Mutations in a minibinder against phosphomevalonate kinase

The target is phosphomevalonate kinase from Pancrustacea, possibly a single domain of it.

Target sequence: MVNCLLFFLVGWLVSDKFLNNMPKLILLFSGKRKSGKDKITDLLFERVKEEAVLIKISAPIKSHFSKSQGLDYDQLMSTSSYKEQFRLEMIKWSEQVRQSDHGHFCRAAIEMTNADKKPIWIVSDMRRQTDLQWFRDNYEHITTVRVWSSEEQRTDRGWVFTSGIDDQETECDLDSVGEWDLIIENNGTLDDLQSDIERIVKIVKQAAGTT

Starting binder sequence: MTEAEKQIEKKLKENYKLVLKLYKEMIELIEKTDNKGKQQDIERRAMIQIHKYNKKDLEQAIEVLKEAAQ

None of these binders has been made or tested, so all structures and binding effects are predictions.

1. Problem: Binder Asn35, in a loop, hydrogen-bonds to target Asp101. Binder Asn54, in helix 2, touches target Trp12 and hydrogen-bonds to target Ser15 and the Gly11 backbone. What do Asn35Tyr and Asn54Thr do together? Solution: The model finds the variant far less likely to bind than the starting design, which remains the baseline. No reliable pose emerges. Disrupted hydrogen bonds may be responsible, but the two effects cannot be separated.

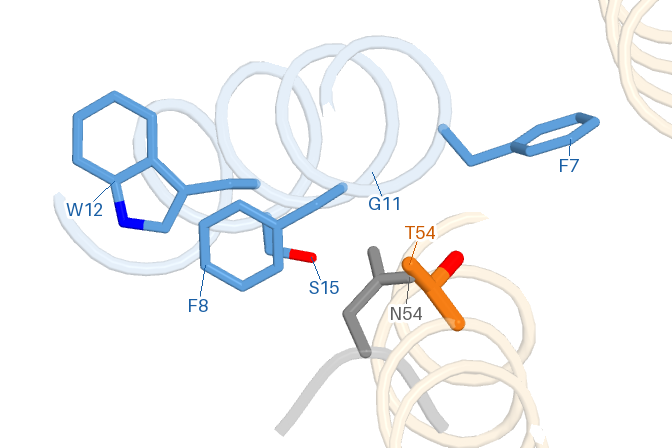
Asn54Thr, with the old side chain gray, the new one orange, and target Phe7, Phe8, Gly11, Trp12 and Ser15 blue. These views use one predicted model apiece and draw its polar contacts as dashes; a bond that most other predictions lack is treated as absent in the text.

2. Problem: Binder Asn15, in helix 1, touches target Phe8. Binder Asp41, in helix 2, forms a salt bridge with target Arg107, hydrogen-bonds to Trp134 and touches Asn138. How does Asn15Met with Asp41Asn fare? Solution: Predicted binding becomes far less likely, and the binder cannot be placed with confidence. Neutral asparagine cannot keep the salt bridge, a plausible cause, though Asn15Met may contribute.

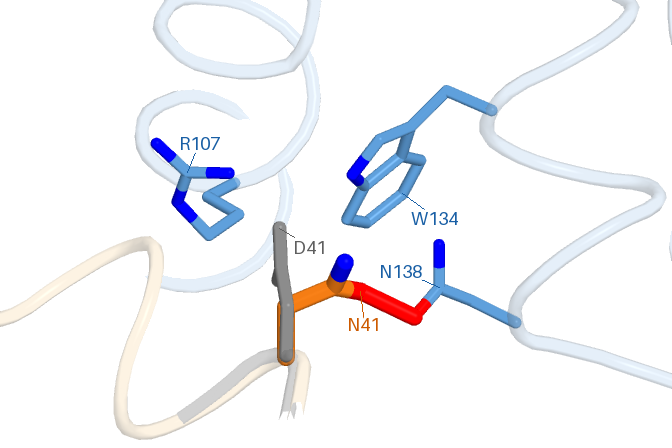
Asp41Asn beside target Arg107, Trp134 and Asn138.

3. Problem: Binder Gly37, in helix 2, only grazes target Arg107. What follows from Gly37Asp? Solution: The variant is less likely to bind, by the model. Asp37 gains a salt bridge with target Arg107, but binder Asn35, Lys38 and Arg44 lose hydrogen bonds to target Asp101, Ser100 and Tyr139, respectively. The new pairing appears to cost more than it brings.

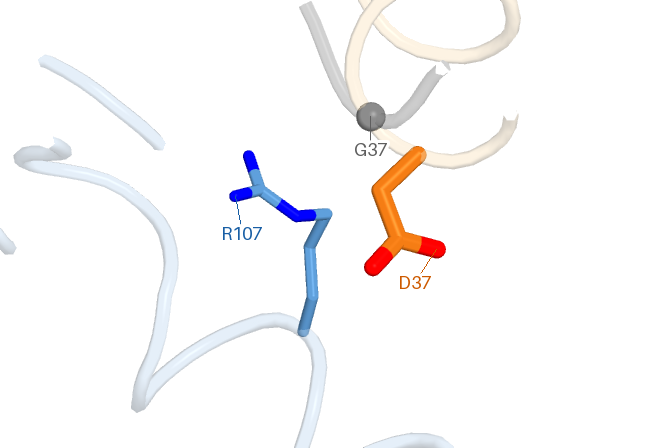
Gly37Asp beside target Arg107.

4. Problem: Binder Lys38, in helix 2, hydrogen-bonds to the target's Ser100 backbone and rests against its Asp101. Does Lys38Leu matter? Solution: The predicted chance of binding hardly moves. Leucine only brushes target Asp101 and Arg107, and binder Asn54 loses its bond to target Ser15, so both lost hydrogen bonds seem dispensable here. The mutation is not kept.

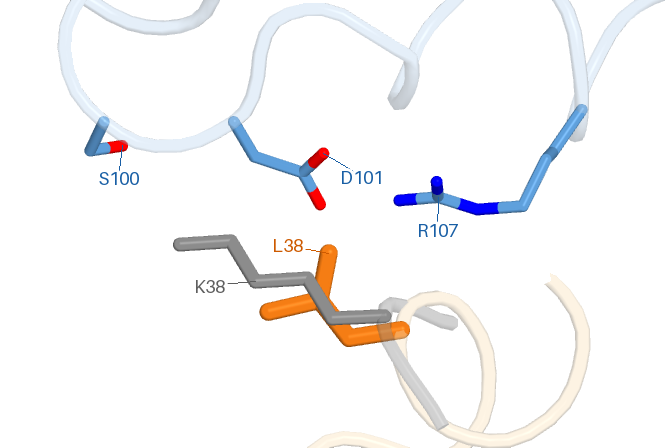
Lys38Leu with target Ser100, Asp101 and Arg107.

5. Problem: Binder Lys13, in helix 1, lies against target Cys4. What does Lys13Gln do? Solution: Binding is about as likely as before in the model, and the baseline stands. Glutamine keeps the contact, which probably needs no charge, while binder His51 loses touch with target Trp12.

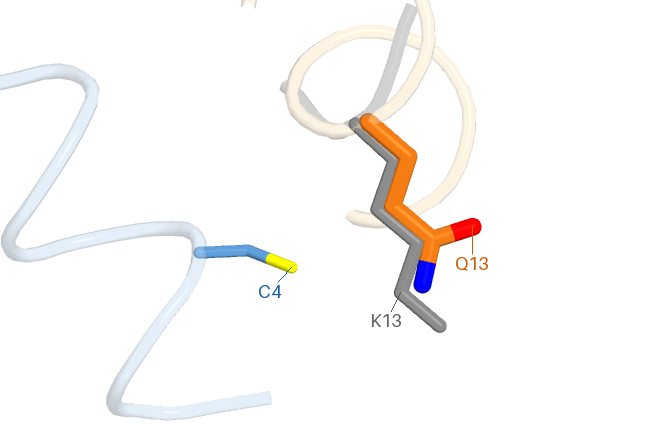
Lys13Gln beside target Cys4.

6. Problem: Neither binder Lys11, in helix 1, nor Asp34, in the loop, makes a lasting target contact. What comes of Lys11Leu with Asp34Lys? Solution: The model rates binding about equally likely, so the baseline stays. Neither new side chain engages the target, which may explain why the charge changes are tolerated.

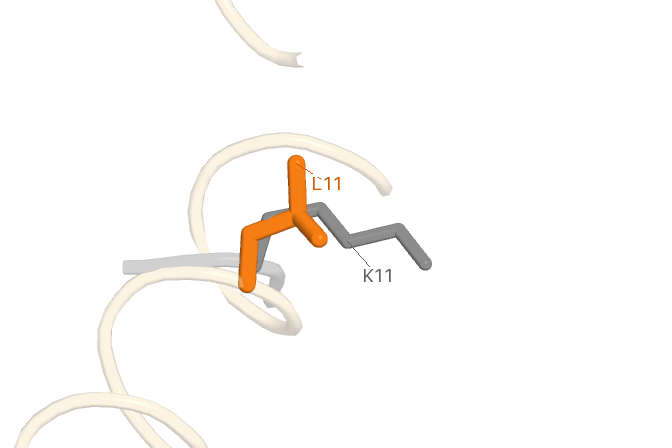
Lys11Leu, with no target residue near enough to draw.

7. Problem: This trial pairs Lys11Leu, away from the interface, with Arg45Met in helix 2, where the arginine touches target Asp137 and Asn138. What happens? Solution: The variant is more likely to bind, by the model, and both mutations enter the baseline. Leu11 makes no steady contact, Met45 touches only target Asp137, and binder Asp41 packs less against target Arg107 while keeping the salt bridge. These contacts do not explain the gain, and neither mutation is tried alone.

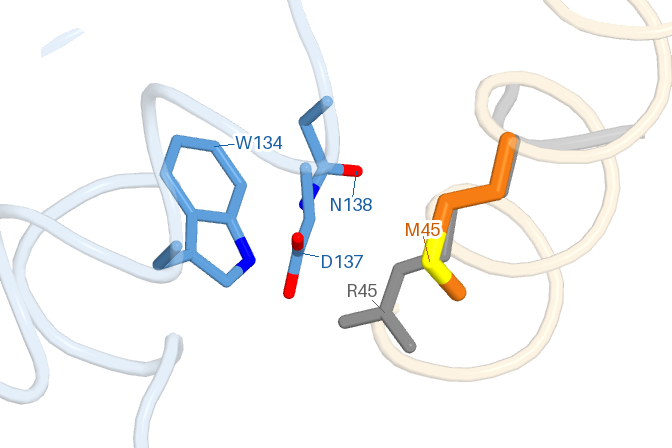
Arg45Met with target Trp134, Asp137 and Asn138.

8. Problem: Binder Lys13 now just grazes target Cys4, while binder Asp41 still bonds to target Arg107 and Trp134. How does Lys13Ile with Asp41Val compare? Solution: By the model, binding is far less likely, with no dependable pose. Valine can make neither of aspartate's bonds. As in trial 2, this suggests that Asp41 matters, although a second mutation again clouds the inference.

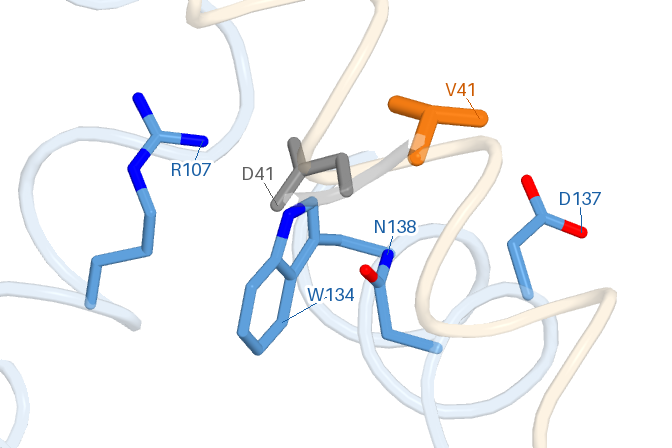
Asp41Val laid onto the baseline's pose, with target Arg107, Trp134, Asp137 and Asn138.

9. Problem: Binder Arg44, in helix 2, lies against target Phe18, Met22 and Tyr139 and hydrogen-bonds to target Asn138. What is the effect of Arg44Tyr? Solution: This single mutation makes predicted binding far less likely and leaves the pose uncertain. A rigid ring probably cannot copy arginine, whose flexible stem suits the nonpolar groups while its tip offers hydrogen bonds.

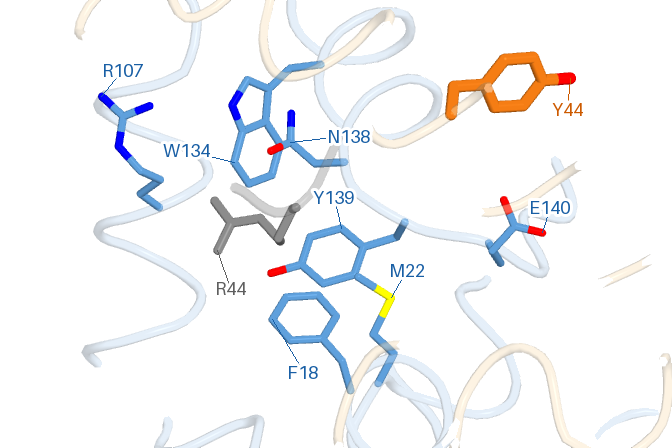
Arg44Tyr laid onto the baseline's pose, with target residues including Phe18, Met22, Asn138 and Tyr139.

10. Problem: Binder Glu5, early in helix 1, brushes target Met1. Does Glu5Tyr change anything? Solution: The modelled likelihood of binding is much the same, and the mutation is not kept. Tyrosine also only brushes target Met1, suggesting a peripheral position. Binder Asp41 regains its packing against target Arg107.

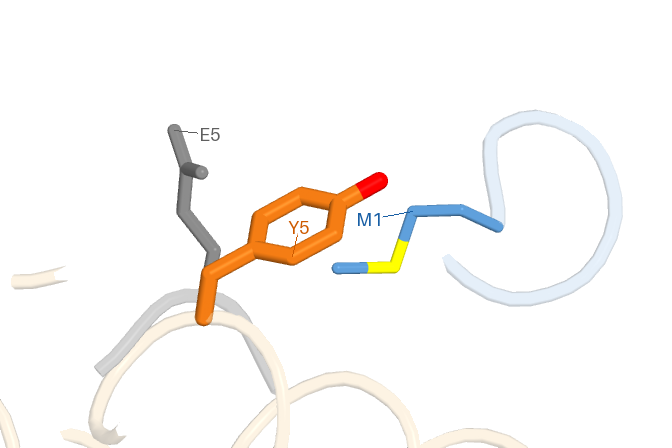
Glu5Tyr beside target Met1.

11. Problem: Binder Glu9, in helix 1, rests on target Met1. How does Glu9Asp fare? Solution: The model judges it more likely to bind, and it joins the baseline. The shorter aspartate has no steady target contact, but binder Tyr16 gains packing against target Cys4, as does binder Asp41 against target Arg107. Releasing target Met1 may let the binder settle differently.

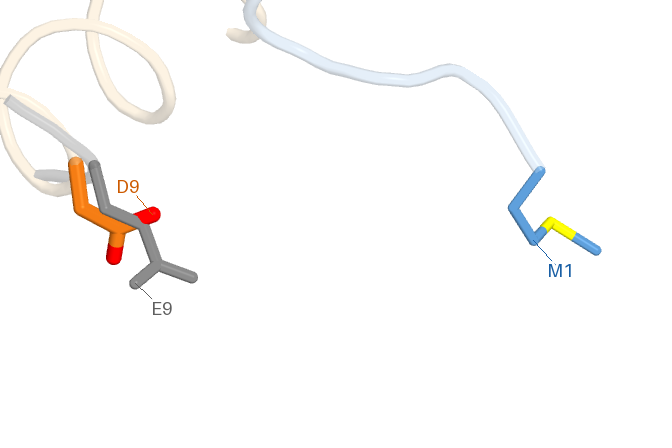
Glu9Asp with target Met1.

12. Problem: In helix 1, binder Leu12 nestles against target Cys4, Leu5 and Phe8, and binder Asn15 touches that same Phe8. What do Leu12Tyr and Asn15Leu do together? Solution: Binding becomes far less likely in the model. Both positions keep their partners, and Tyr12 adds hydrogen bonds to the target backbone at Cys4 and Phe8. However, binder Tyr16 loses target Cys4 and binder Val19 loses target Phe7. The larger ring may displace neighbouring packing, though Asn15Leu could share the blame.

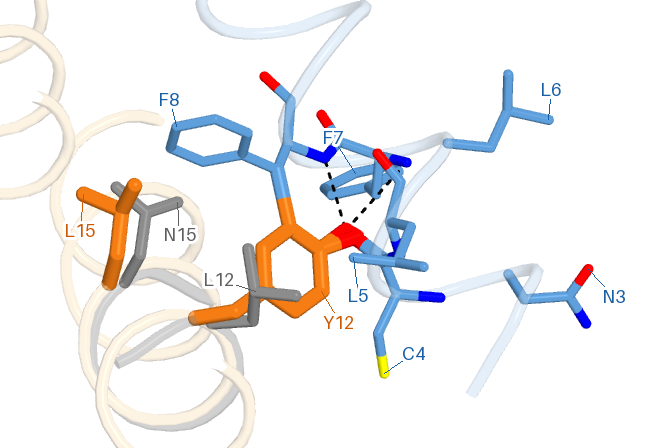
Leu12Tyr and Asn15Leu with target residues including Cys4, Leu5, Phe7 and Phe8.

13. Problem: Binder Asp34 has no lasting target contact, while binder Lys38 engages target Ser100 and Asp101. What results from Asp34Glu with Lys38Leu? Solution: The pair is less likely to bind, by the model. Leu38 touches target Asp101 but makes no bond to target Ser100, and binder Tyr16 loses target Cys4. Binder Asp41 now sits near target Asp101, so repulsion may contribute. Lys38Leu alone is neutral on the starting design, leaving the cause uncertain.

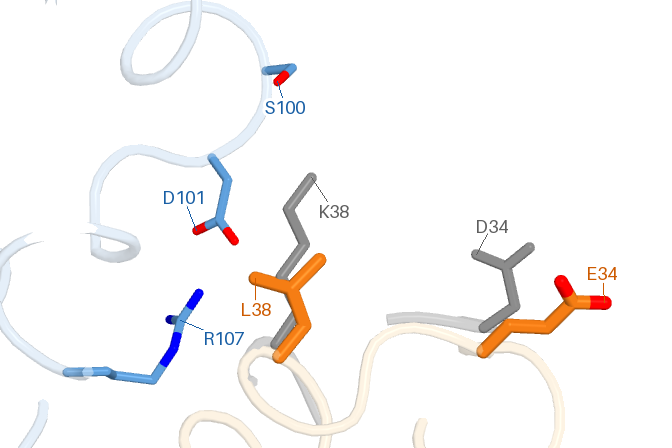
Lys38Leu and Asp34Glu with target Ser100, Asp101 and Arg107.

14. Problem: Binder Ala61, late in helix 2, makes no steady contact with the target. What does Ala61Met do? Solution: Predicted binding becomes more likely, and the mutation is carried forward. Methionine reaches target Phe8, while binder Asp57 loses contact with it. A long nonpolar side chain is probably a better neighbour for this aromatic ring than an acid.

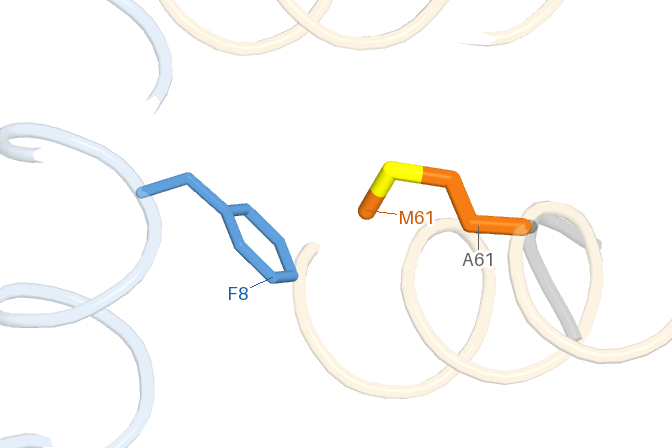
Ala61Met beside target Phe8.

15. Problem: Binder His51, in helix 2, sits among target Trp12, Ser15, Asp16 and Leu19, hydrogen-bonding to that Asp16. How does His51Arg compare? Solution: The model finds it less likely to bind. Arginine forms salt bridges with target Asp16 and Glu140 and still touches Leu19, but leaves Trp12 and Ser15. Despite some new packing elsewhere, binder Met47 loses target Val14 and binder Asn54 loses its bond to target Gly11. Histidine's compact fit seems worth more than added charge pairs.

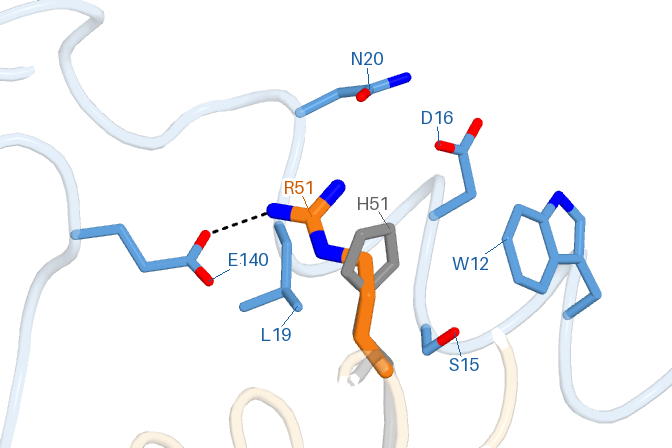
His51Arg with target residues including Trp12, Ser15, Asp16, Leu19 and Glu140.

16. Problem: Binder Val64, near the end of helix 2, has no lasting target contact. What follows from Val64Ile? Solution: The computed chance of binding is essentially unchanged, and the baseline holds. Isoleucine also stays clear of the target, probably too distant to matter, although binder Ile48 gains contact with target Glu140.

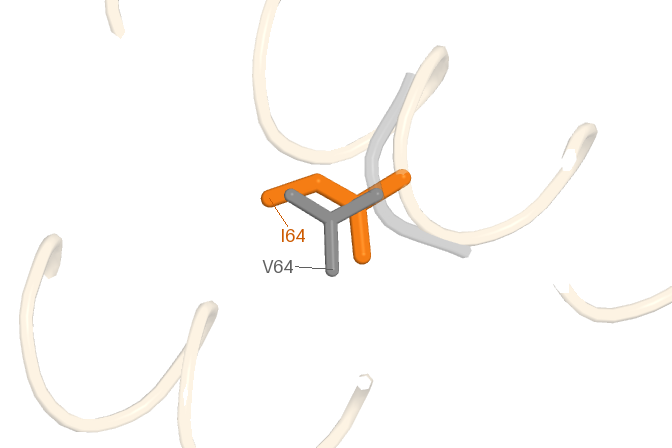
Val64Ile, with no target residue near enough to draw.

17. Problem: Binder Arg44 contacts target Phe18, Met22, Asn138 and Tyr139, and binder Leu58, also in helix 2, covers target Phe8 and Trp12. What comes of Arg44Phe with Leu58Asp? Solution: The variant is far less likely to bind, by the model, and has no trustworthy pose. Phenylalanine lacks arginine's hydrogen-bonding tip, and aspartate would put a charge against aromatic rings. Either could explain the drop.

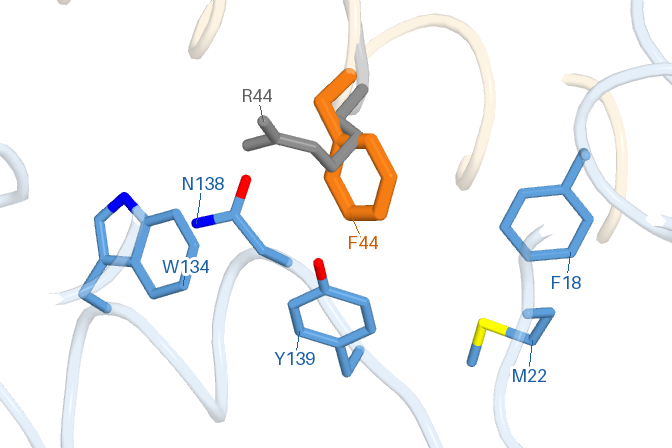
Arg44Phe with target Phe18, Met22, Trp134, Asn138 and Tyr139.

The best design in the series carries Glu9Asp, Lys11Leu, Arg45Met and Ala61Met. By the model, it is far more likely to bind than the start, and its interface is predicted with confidence.

Final binder sequence: MTEAEKQIDKLLKENYKLVLKLYKEMIELIEKTDNKGKQQDIERMAMIQIHKYNKKDLEQMIEVLKEAAQ

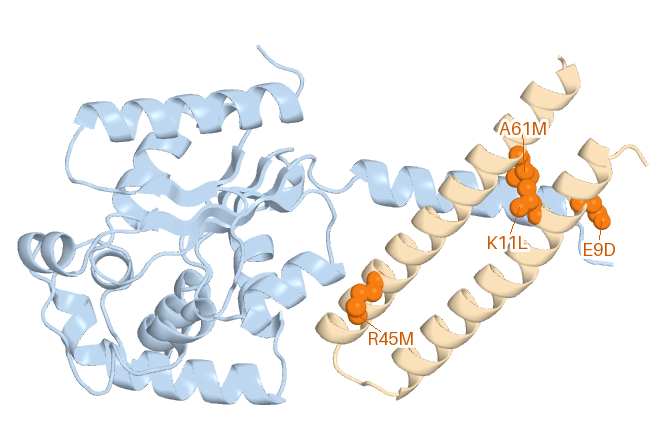
The final complex, with the target pale blue, the binder pale orange and the side chains that differ from the start as orange spheres.

The predictions favor nonpolar cover for the target's Phe7, Phe8, Trp12 and Phe18. Binder Leu12, Leu58 and Met61 surround target Phe8, binder Tyr16, Val19 and Tyr23 meet target Phe7, and binder Met47 lies against target Phe18. They also favor aspartate over glutamate at binder position 9, and Leu11 with Met45 as a pair.

In binder helix 2, the favored polar residues are a flexible arginine at 44 bonding to target Asn138, a compact histidine at 51 beside target Trp12 and Asp16, and probably an aspartate at 41 for target Arg107 and Trp134. Binder positions 5, 13 and 64 tolerate the single mutations tried.

The predictions argue against a ring at binder position 44, aspartate at 37 and arginine at 51. Paired mutations also cast doubt on extra bulk at 12, charge at 58 and replacing the asparagines at 15, 35 and 54. More broadly, they disfavor new salt bridges or hydrogen bonds that come at the expense of the surrounding fit.